# Nanobody design against a Nocardioides DUF2314 protein

The target is a DUF2314 domain-containing protein from Nocardioides.

Target sequence: MHPSGHNWEGENLKSVVCDHRQVPSNEHGSRDVDFVLGDGEALNREHPRTFEIPSREERERLKPGDLVKLLFEILRPEPEGPFAERMWVEVTEIVGDGYVGSLDNDPQVIRSVRPGGRIEFLPHHVIAIWDDGV

Starting nanobody, numbered sequentially along the chain: QVQLVESGGGSVQPGESLRLSCQASGRSISLFGMAWYRQAPGKQRELVARISYNGITAYGDSAWGRFTISRDNTRNTVYLQMTSLNVEDTAVYYCNGQDISGLLDDKFQSYWGRGTQVTVSS

Computed backbone of the complex, before any changes:
Amino acid sequence: MHPSGHNWEGENLKSVVCDHRQVPSNEHGSRDVDFVLGDGEALNREHPRTFEIPSREERERLKPGDLVKLLFEILRPEPEGPFAERMWVEVTEIVGDGYVGSLDNDPQVIRSVRPGGRIEFLPHHVIAIWDDGV
Amino acid sequence: QVQLVESGGGSVQPGESLRLSCQASGRSISLFGMAWYRQAPGKQRELVARISYNGITAYGDSAWGRFTISRDNTRNTVYLQMTSLNVEDTAVYYCNGQDISGLLDDKFQSYWGRGTQVTVSS
């Protein structure tokens, strides 16, 4: 359990989209977040045929209950480990131009969030939308 | 089919600076996550710095505040600027890359360079 790894806003860590983010650590257990969300629009723009994502309109009209996949980029990957995890998040709230959701996966490497944990994200972070009808 | 070749290593005195380069060939690294790791004799390989495809950086504890990772996608190159070097920084430094665009099926390829020696001694 991370007794001081949470940010000042609670037990669940927030997702952060921030250029030049650095994670300082001179004290163990004081890290806030061990991931950032990947920019799915940027990945699609560079690889439109092999990294396909839902349309912007679909990503901008999500509702509570929708299930989306996000790319969780690992800030300090192990030498033999992955740089990212693709995990499902259930939308719980629409906030401004973005969303709040609940993590629907059990992470393999990331430790700053748990299943049910609160994830803030924007439409450009969404790399898939669950479509159980199709 | 990605090759990574490190350069810029060498011997320096404590307090000096050194810039490592990692030249990629075979494919563009513009959508790769890139990192520098190092391994000192008798120790496990450790993260020095990583940089995402869109420029988000993170540093290992030993490098924080002294080293800077950067990338130049037009030159297919990643750099590590090292300042205030001390003897504990002596190690082989390895460039690593992972193709983030290939993660849709939960598989990805990780590529390693052969390493470049950095020696800090008085």
């Amino acid at each position: 359990m991370h007794p001081s790894g949470h940010n000042w806003e609670g037990e669940n860590l927030k997702s952060v989209v921030c250029d030049h983010r650095q994670v300082p650590s001179n004290e163990h257990g004081s890290r806030d977040v061990d991931f950032v969300l990947g920019d799915g629009e940027a990945l699609n723009r560079e690889h439109p045929r092999t990294f396909e994502i839902p349309s912007r309109e679909e990503r901008e009209r999500l509702k509570p209950g929708d299930l989306v996949k996000l790319l969780f980029e690992i800030l300090r990957p192990e030498p033999e480990g992955p740089f990212a995890e693709r995990m499902w998040v259930e939308v719980t709230e629409i906030v401004g131009d973005g969303y709040v959701g609940s993590l629907d996966n059990d992470p393999q490497v990331i430790r700053s969030v748990r299943p049910g944990g609160r994830i803030e994200f924007l439409p450009h972070h969404v790399i898939a939308i669950w479509d159980d009808g199709v | 089919q990605v090759q990574l070749v490190e350069s810029g290593g060498g011997s320096v005195q404590p307090g000096e600076s050194l810039r490592l380069s990692c030249q990629a060939s075979g494919r563009s690294i513009s959508l790769f996550g890139m990192a520098w790791y190092r391994q000192a004799p008798g120790k496990q390989r450790e993260l020095v710095a990583r940089i995402s495809y869109n420029g988000i950086t993170a540093y290992g504890d030993s490098a924080w505040g002294r080293f800077t990772i950067s990338r130049d996608n037009t030159r297919n190159t990643v750099y590590l600027q090292m300042t205030s070097l001390n003897v504990e920084d002596t190690a082989v430094y390895y460039c690593n890359g992972q193709d983030i665009s290939g993660l849709l099926d939960d598989k990805f390829q990780s590529y390693w360079g052969r390493g470049t020696q950095v020696t800090v001694s008085s």

All structures and binding effects here come from computation, and none has been measured.

## CDR3 and the surface around the target's Phe83

Round 1 puts phenylalanine in place of the binder's Tyr59 and tyrosine in place of Ile100. Predicted affinity is higher, and this design becomes the incumbent. Position 59 keeps its backbone hydrogen bond to the target's Arg76. Ile100 touches only the target's Leu43, whereas tyrosine also reaches Leu71, Glu73, Phe83 and Ala84, and its backbone bonds to Arg86. A broad ring plausibly suits this mostly nonpolar patch, though the paired changes cannot be separated here.

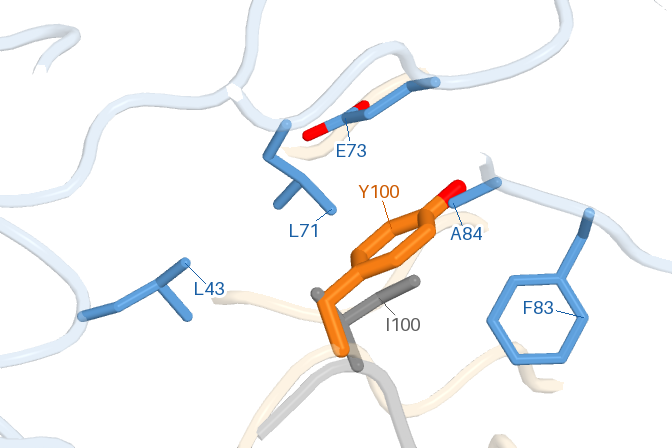
Tyrosine in place of Ile100, with the old side chain gray, the new one orange and the target's Leu43, Leu71, Glu73, Phe83 and Ala84 blue. Dashes in these pictures mark polar contacts in a single prediction; the text goes by what most predictions agree on, which may be fewer bonds.

Round 2, methionine in place of the binder's Gly102, is superior by the score and carries forward. Glycine grazes the target's Thr50, and methionine makes no lasting contact, so direct packing does not explain the gain. The binder's Phe108 trades the target's Ala84 for Gly81 and Pro82, which suggests that replacing a flexible glycine alters the loop's shape.

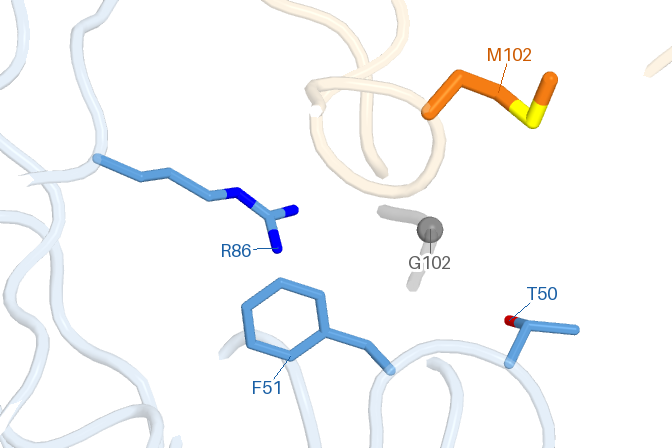
Methionine in place of Gly102, with the target's Thr50, Phe51 and Arg86.

In round 3, aspartate in place of the binder's Leu103 is predicted to be tolerated, with no real gain, so the incumbent stays. Leucine lies against the target's Arg86 and bonds to it through the backbone. Aspartate hardly reaches that arginine, despite their opposite charges. The backbone of the binder's Met102 takes over the hydrogen bond, perhaps offsetting the loss.

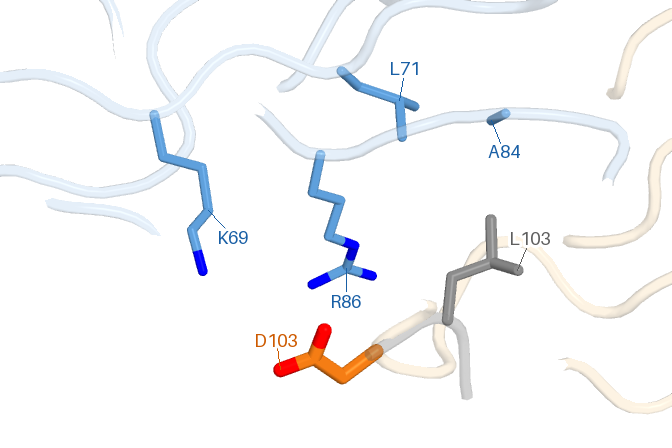
Aspartate in place of Leu103, with the target's Leu71, Ala84 and Arg86.

Asparagine in place of the binder's Phe108, in round 4, makes the design far less likely to bind, by the model. The ring rests on the target's Gly81 and Pro82, while the small polar amide finds no stable partner. The nanobody shifts, and its Ser30, Ala35 and Tyr37 lose contacts too. A nonpolar side chain here seems to help seat the whole binder.

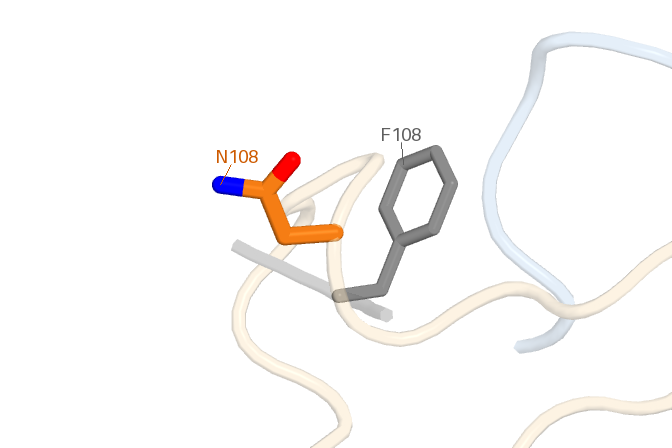
Asparagine in place of Phe108, with the old binder overlaid on the new pose and no target residue near enough to draw.

## CDR1, CDR2 and the base of CDR3

Round 5 tries threonine in place of the binder's Ser30, and predicted affinity is lower. Serine hydrogen-bonds to the target's His47. Threonine instead leans on Glu46, and the pose moves. Both carry a hydroxyl, so the added methyl may interfere with aiming it at the histidine.

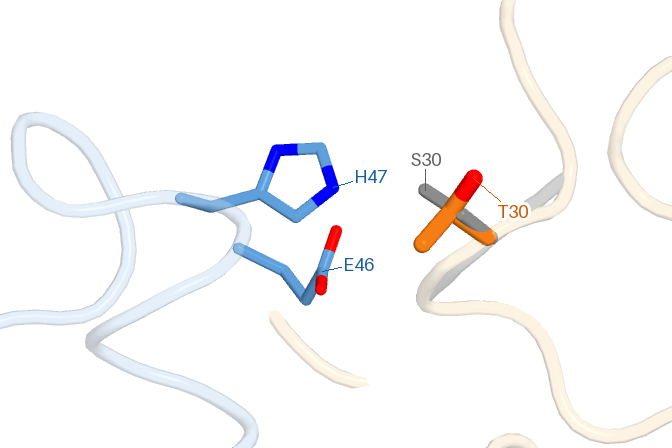
Threonine in place of Ser30, with the target's Glu46 and His47 and the old binder overlaid on the new pose.

Round 6 combines alanine in place of the binder's Leu31 with leucine in place of Ala58, and the pair is predicted to be severely damaging. In the incumbent, Leu31 covers the target's Leu43 and His47, and Ala58 sits against Leu75. The variant has no reliable placement on the target. Lost packing at 31, crowding at 58 or both could be responsible.

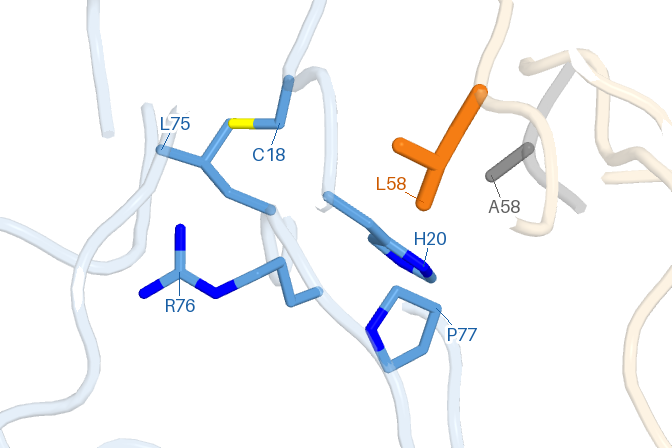
Leucine in place of Ala58, with the target's Leu75, Arg76 and Pro77.

With tyrosine in place of the binder's Ile56 and leucine in place of Gln98, round 7 is far inferior by the score. Ile56 contacts the target's Arg21 and Val36. Gln98 hydrogen-bonds to the backbone of the target's Gly81 and Phe83, which a leucine side chain cannot do, and the ring at 56 may be too bulky. The model settles on no convincing complex, and neither change can be blamed alone.

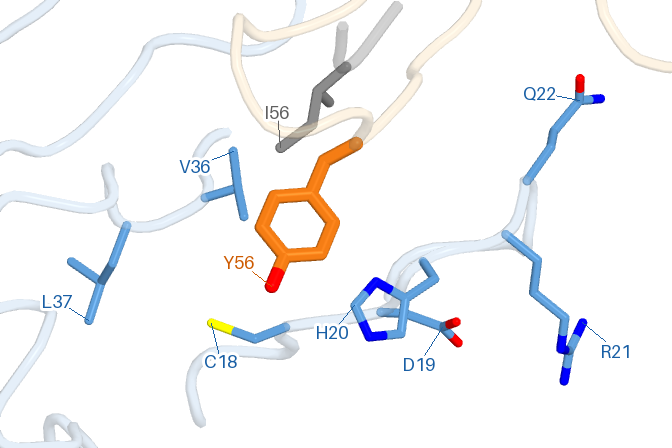
Tyrosine in place of Ile56, with the target's His20, Arg21, Gln22 and Val36.

## CDR3 beside the target's Leu71 and Arg86

Round 8 brings lysine in place of the binder's Leu103 and glutamate in place of Asp106. Predicted affinity is much lower. Leu103 lies on the target's Arg86, while Asp106 only brushes the target's Gln108. Repulsion between lysine and arginine is a reasonable guess, but with paired changes and no trustworthy pose it remains a guess.

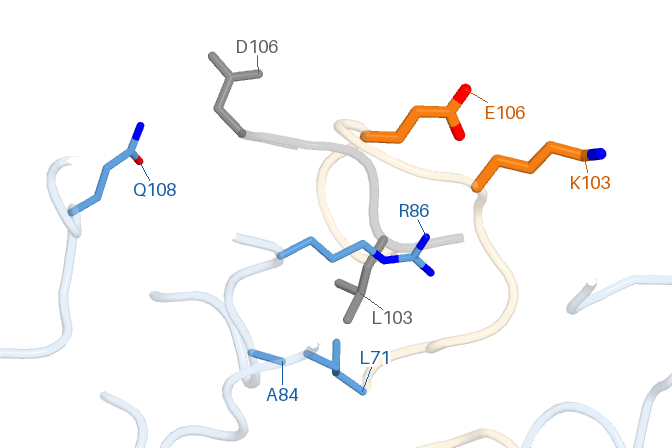
Lysine in place of Leu103 and glutamate in place of Asp106, overlaid on the earlier pose, with the target's Leu71, Ala84, Arg86 and Gln108.

Round 9 restores isoleucine in place of the binder's Tyr100, and the result is much less likely to bind, by the model. Without the ring against the target's Leu71, Glu73 and Phe83, no dependable pose emerges. This isolates one change from round 1 and shows that the incumbent's prediction relies on the tyrosine.

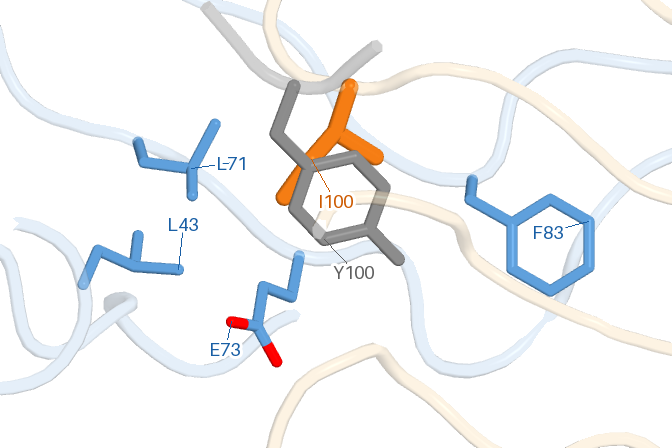
Isoleucine in place of Tyr100, with the target's Leu43, Leu71, Glu73 and Phe83.

For round 10, valine in place of the binder's Phe59 accompanies leucine in place of Phe108, a combination inferior by the score. The backbone bond from 59 to the target's Arg76 survives. Leu108 keeps the target's Pro82 but loses Gly81. Reduced coverage would fit round 4, although the valine may also contribute.

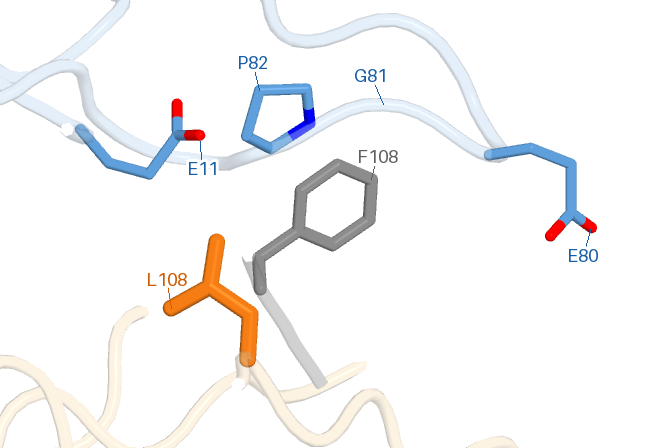
Leucine in place of Phe108, with the target's Glu80, Gly81 and Pro82.

Arginine in place of the binder's Tyr100, in round 11, is predicted to be highly damaging. The target's Glu73 might seem a natural partner, yet the model cannot place this variant with confidence. A flexible, charged side chain is probably a poor substitute for a ring against the target's Leu71 and Phe83.

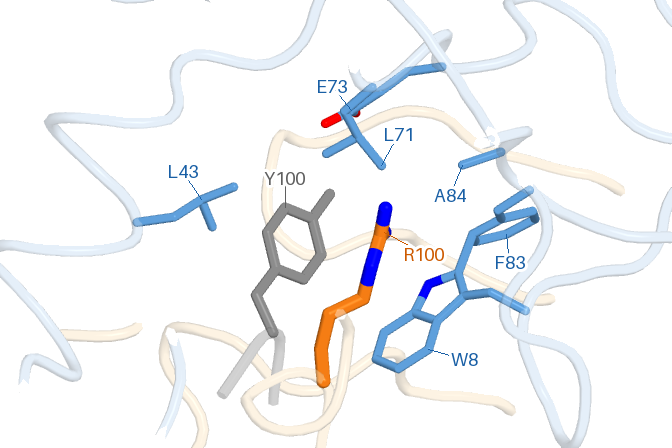
Arginine in place of Tyr100, with the target's Leu43, Leu71, Glu73 and Phe83.

Round 12 puts asparagine in place of the binder's Asp106, and predicted affinity is about the same. Aspartate skims the target's Gln108, and asparagine skims both that residue and Glu85. The charge at this peripheral position seems to matter little. The design from round 2 remains the incumbent.

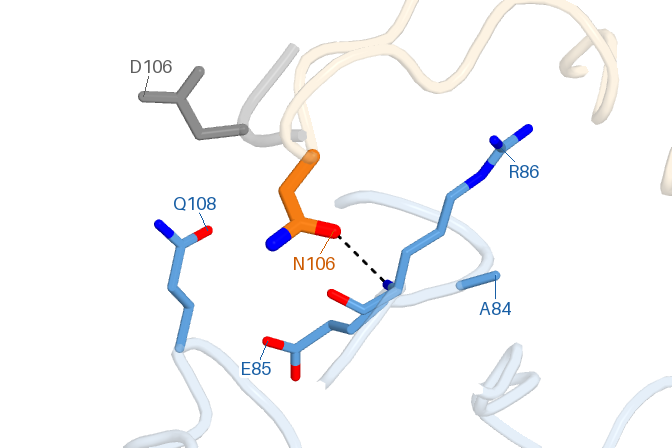
Asparagine in place of Asp106, with the target's Glu85, Arg86 and Gln108 and the old binder overlaid on the new pose.

## CDR2 and CDR3 around the target's Glu73 and Val36

In round 13, serine in place of the binder's Tyr53 is predicted to be advantageous, giving a new incumbent. Tyrosine packs against the target's Leu43 and Glu73, and hydrogen-bonds to Glu73 and the backbone of Asp39. Serine bonds to Glu73 through both side chain and backbone. The pose adjusts: the binder's Arg50 and Tyr100 gain bonds to the target's backbone at Ile74 and Phe83, respectively, while Phe108 leaves the target's Gly81 and Pro82. The smaller residue may let CDR2 settle closer.

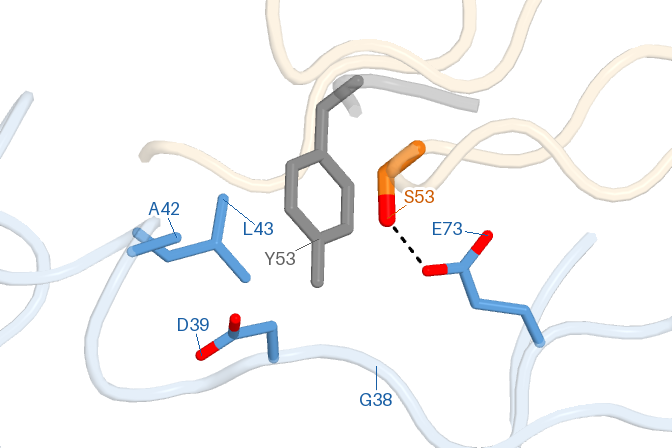
Serine in place of Tyr53, with the target's Asp39, Leu43 and Glu73.

Round 14, valine in place of the binder's Tyr100, is less likely to bind, by the model. Tyrosine spans the target's Leu43, Leu71, Glu73, Phe83 and Ala84, whereas valine touches only Ala84. The pose shifts, and the binder's Phe108 returns from the target's Leu71 and Arg86 to Gly81 and Pro82. As with isoleucine, being nonpolar apparently cannot make up for the ring's reach.

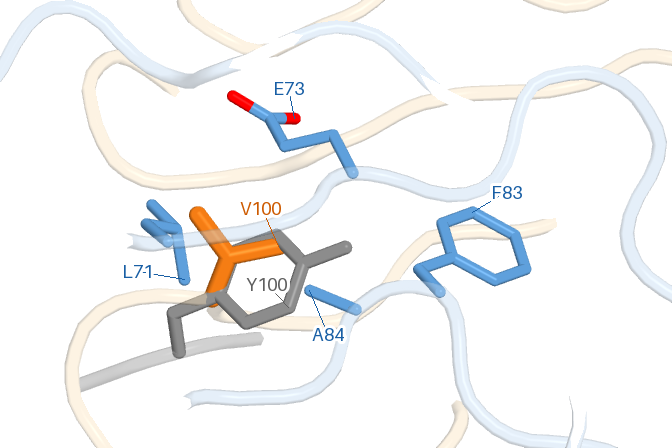
Valine in place of Tyr100, with the target's Leu71, Glu73, Phe83 and Ala84 and the old binder overlaid on the new pose.

Predicted affinity is also lower with glutamate in place of the binder's Tyr100, in round 15. The ring's packing is lost, and a negative charge now sits near the target's Glu73. The nanobody moves, and its Ser53 loses its bonds to Glu73. Repulsion probably adds to the cost of removing the ring.

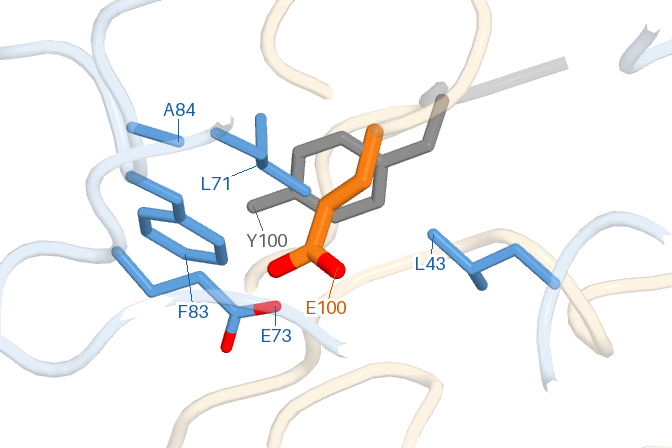
Glutamate in place of Tyr100, with the target's Leu43, Leu71, Glu73 and Phe83.

Round 16 tries alanine in place of the binder's Ile56, which is superior by the score and becomes the incumbent. Both side chains touch the target's Val36, so local contacts do not explain the gain. Elsewhere, the binder's Leu31 gains a backbone bond to the target's His47 and Leu103 meets the target's Thr50, while Tyr100 loses its bond to the Phe83 backbone. Less bulk may allow a subtle reseating.

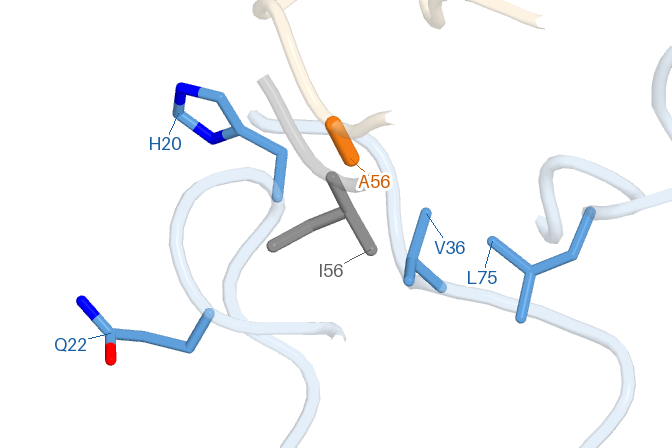
Alanine in place of Ile56, with the target's His20, Gln22, Val36 and Leu75.

## The whole interface

The best design overall is that of round 16, carrying Ser53, Ala56, Phe59, Tyr100 and Met102. Its interface is confidently modelled, and it is far superior to the start by the score.

Final sequence: QVQLVESGGGSVQPGESLRLSCQASGRSISLFGMAWYRQAPGKQRELVARISSNGATAFGDSAWGRFTISRDNTRNTVYLQMTSLNVEDTAVYYCNGQDYSMLLDDKFQSYWGRGTQVTVSS

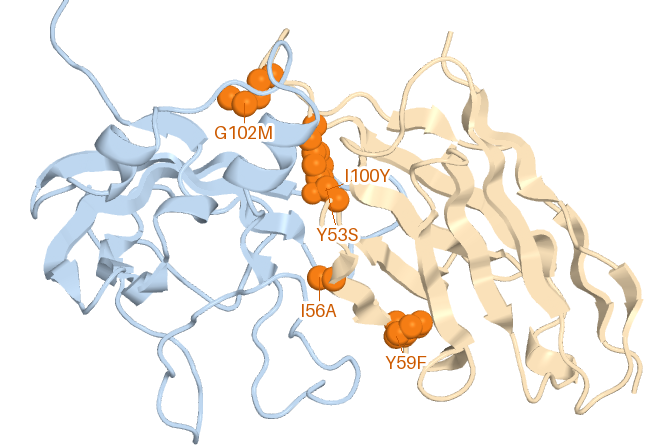
The final complex, with the target pale blue, the binder pale orange and the side chains that differ from the start as orange spheres.

## What this target wants from a binder

The predictions most clearly favor tyrosine at binder position 100, spread over the target's Leu71, Glu73, Phe83 and Ala84. They also favor phenylalanine at 108, which ends up against the target's Leu71, Ala84 and Arg86, and methionine over glycine at 102. In CDR2 they favor small residues: serine at 53 to bond with the target's Glu73, and alanine at 56 beside Val36. In CDR1, serine at 30 supplies a bond to the target's His47.

The modelled interface also rests on the binder's Arg50, salt-bridged to the target's Glu73, and on Tyr37 and Gln98, which bond to the backbone of the target's loop from Pro77 to Phe83. The binder's Leu31 and Ala58 add nonpolar packing. None of these is changed alone, so retaining them is a precaution.

The predictions argue against aliphatic or charged replacements at binder position 100, a small polar residue at 108 and threonine at 30. Aspartate at 103 and asparagine at 106 appear tolerated, but bring no predicted benefit.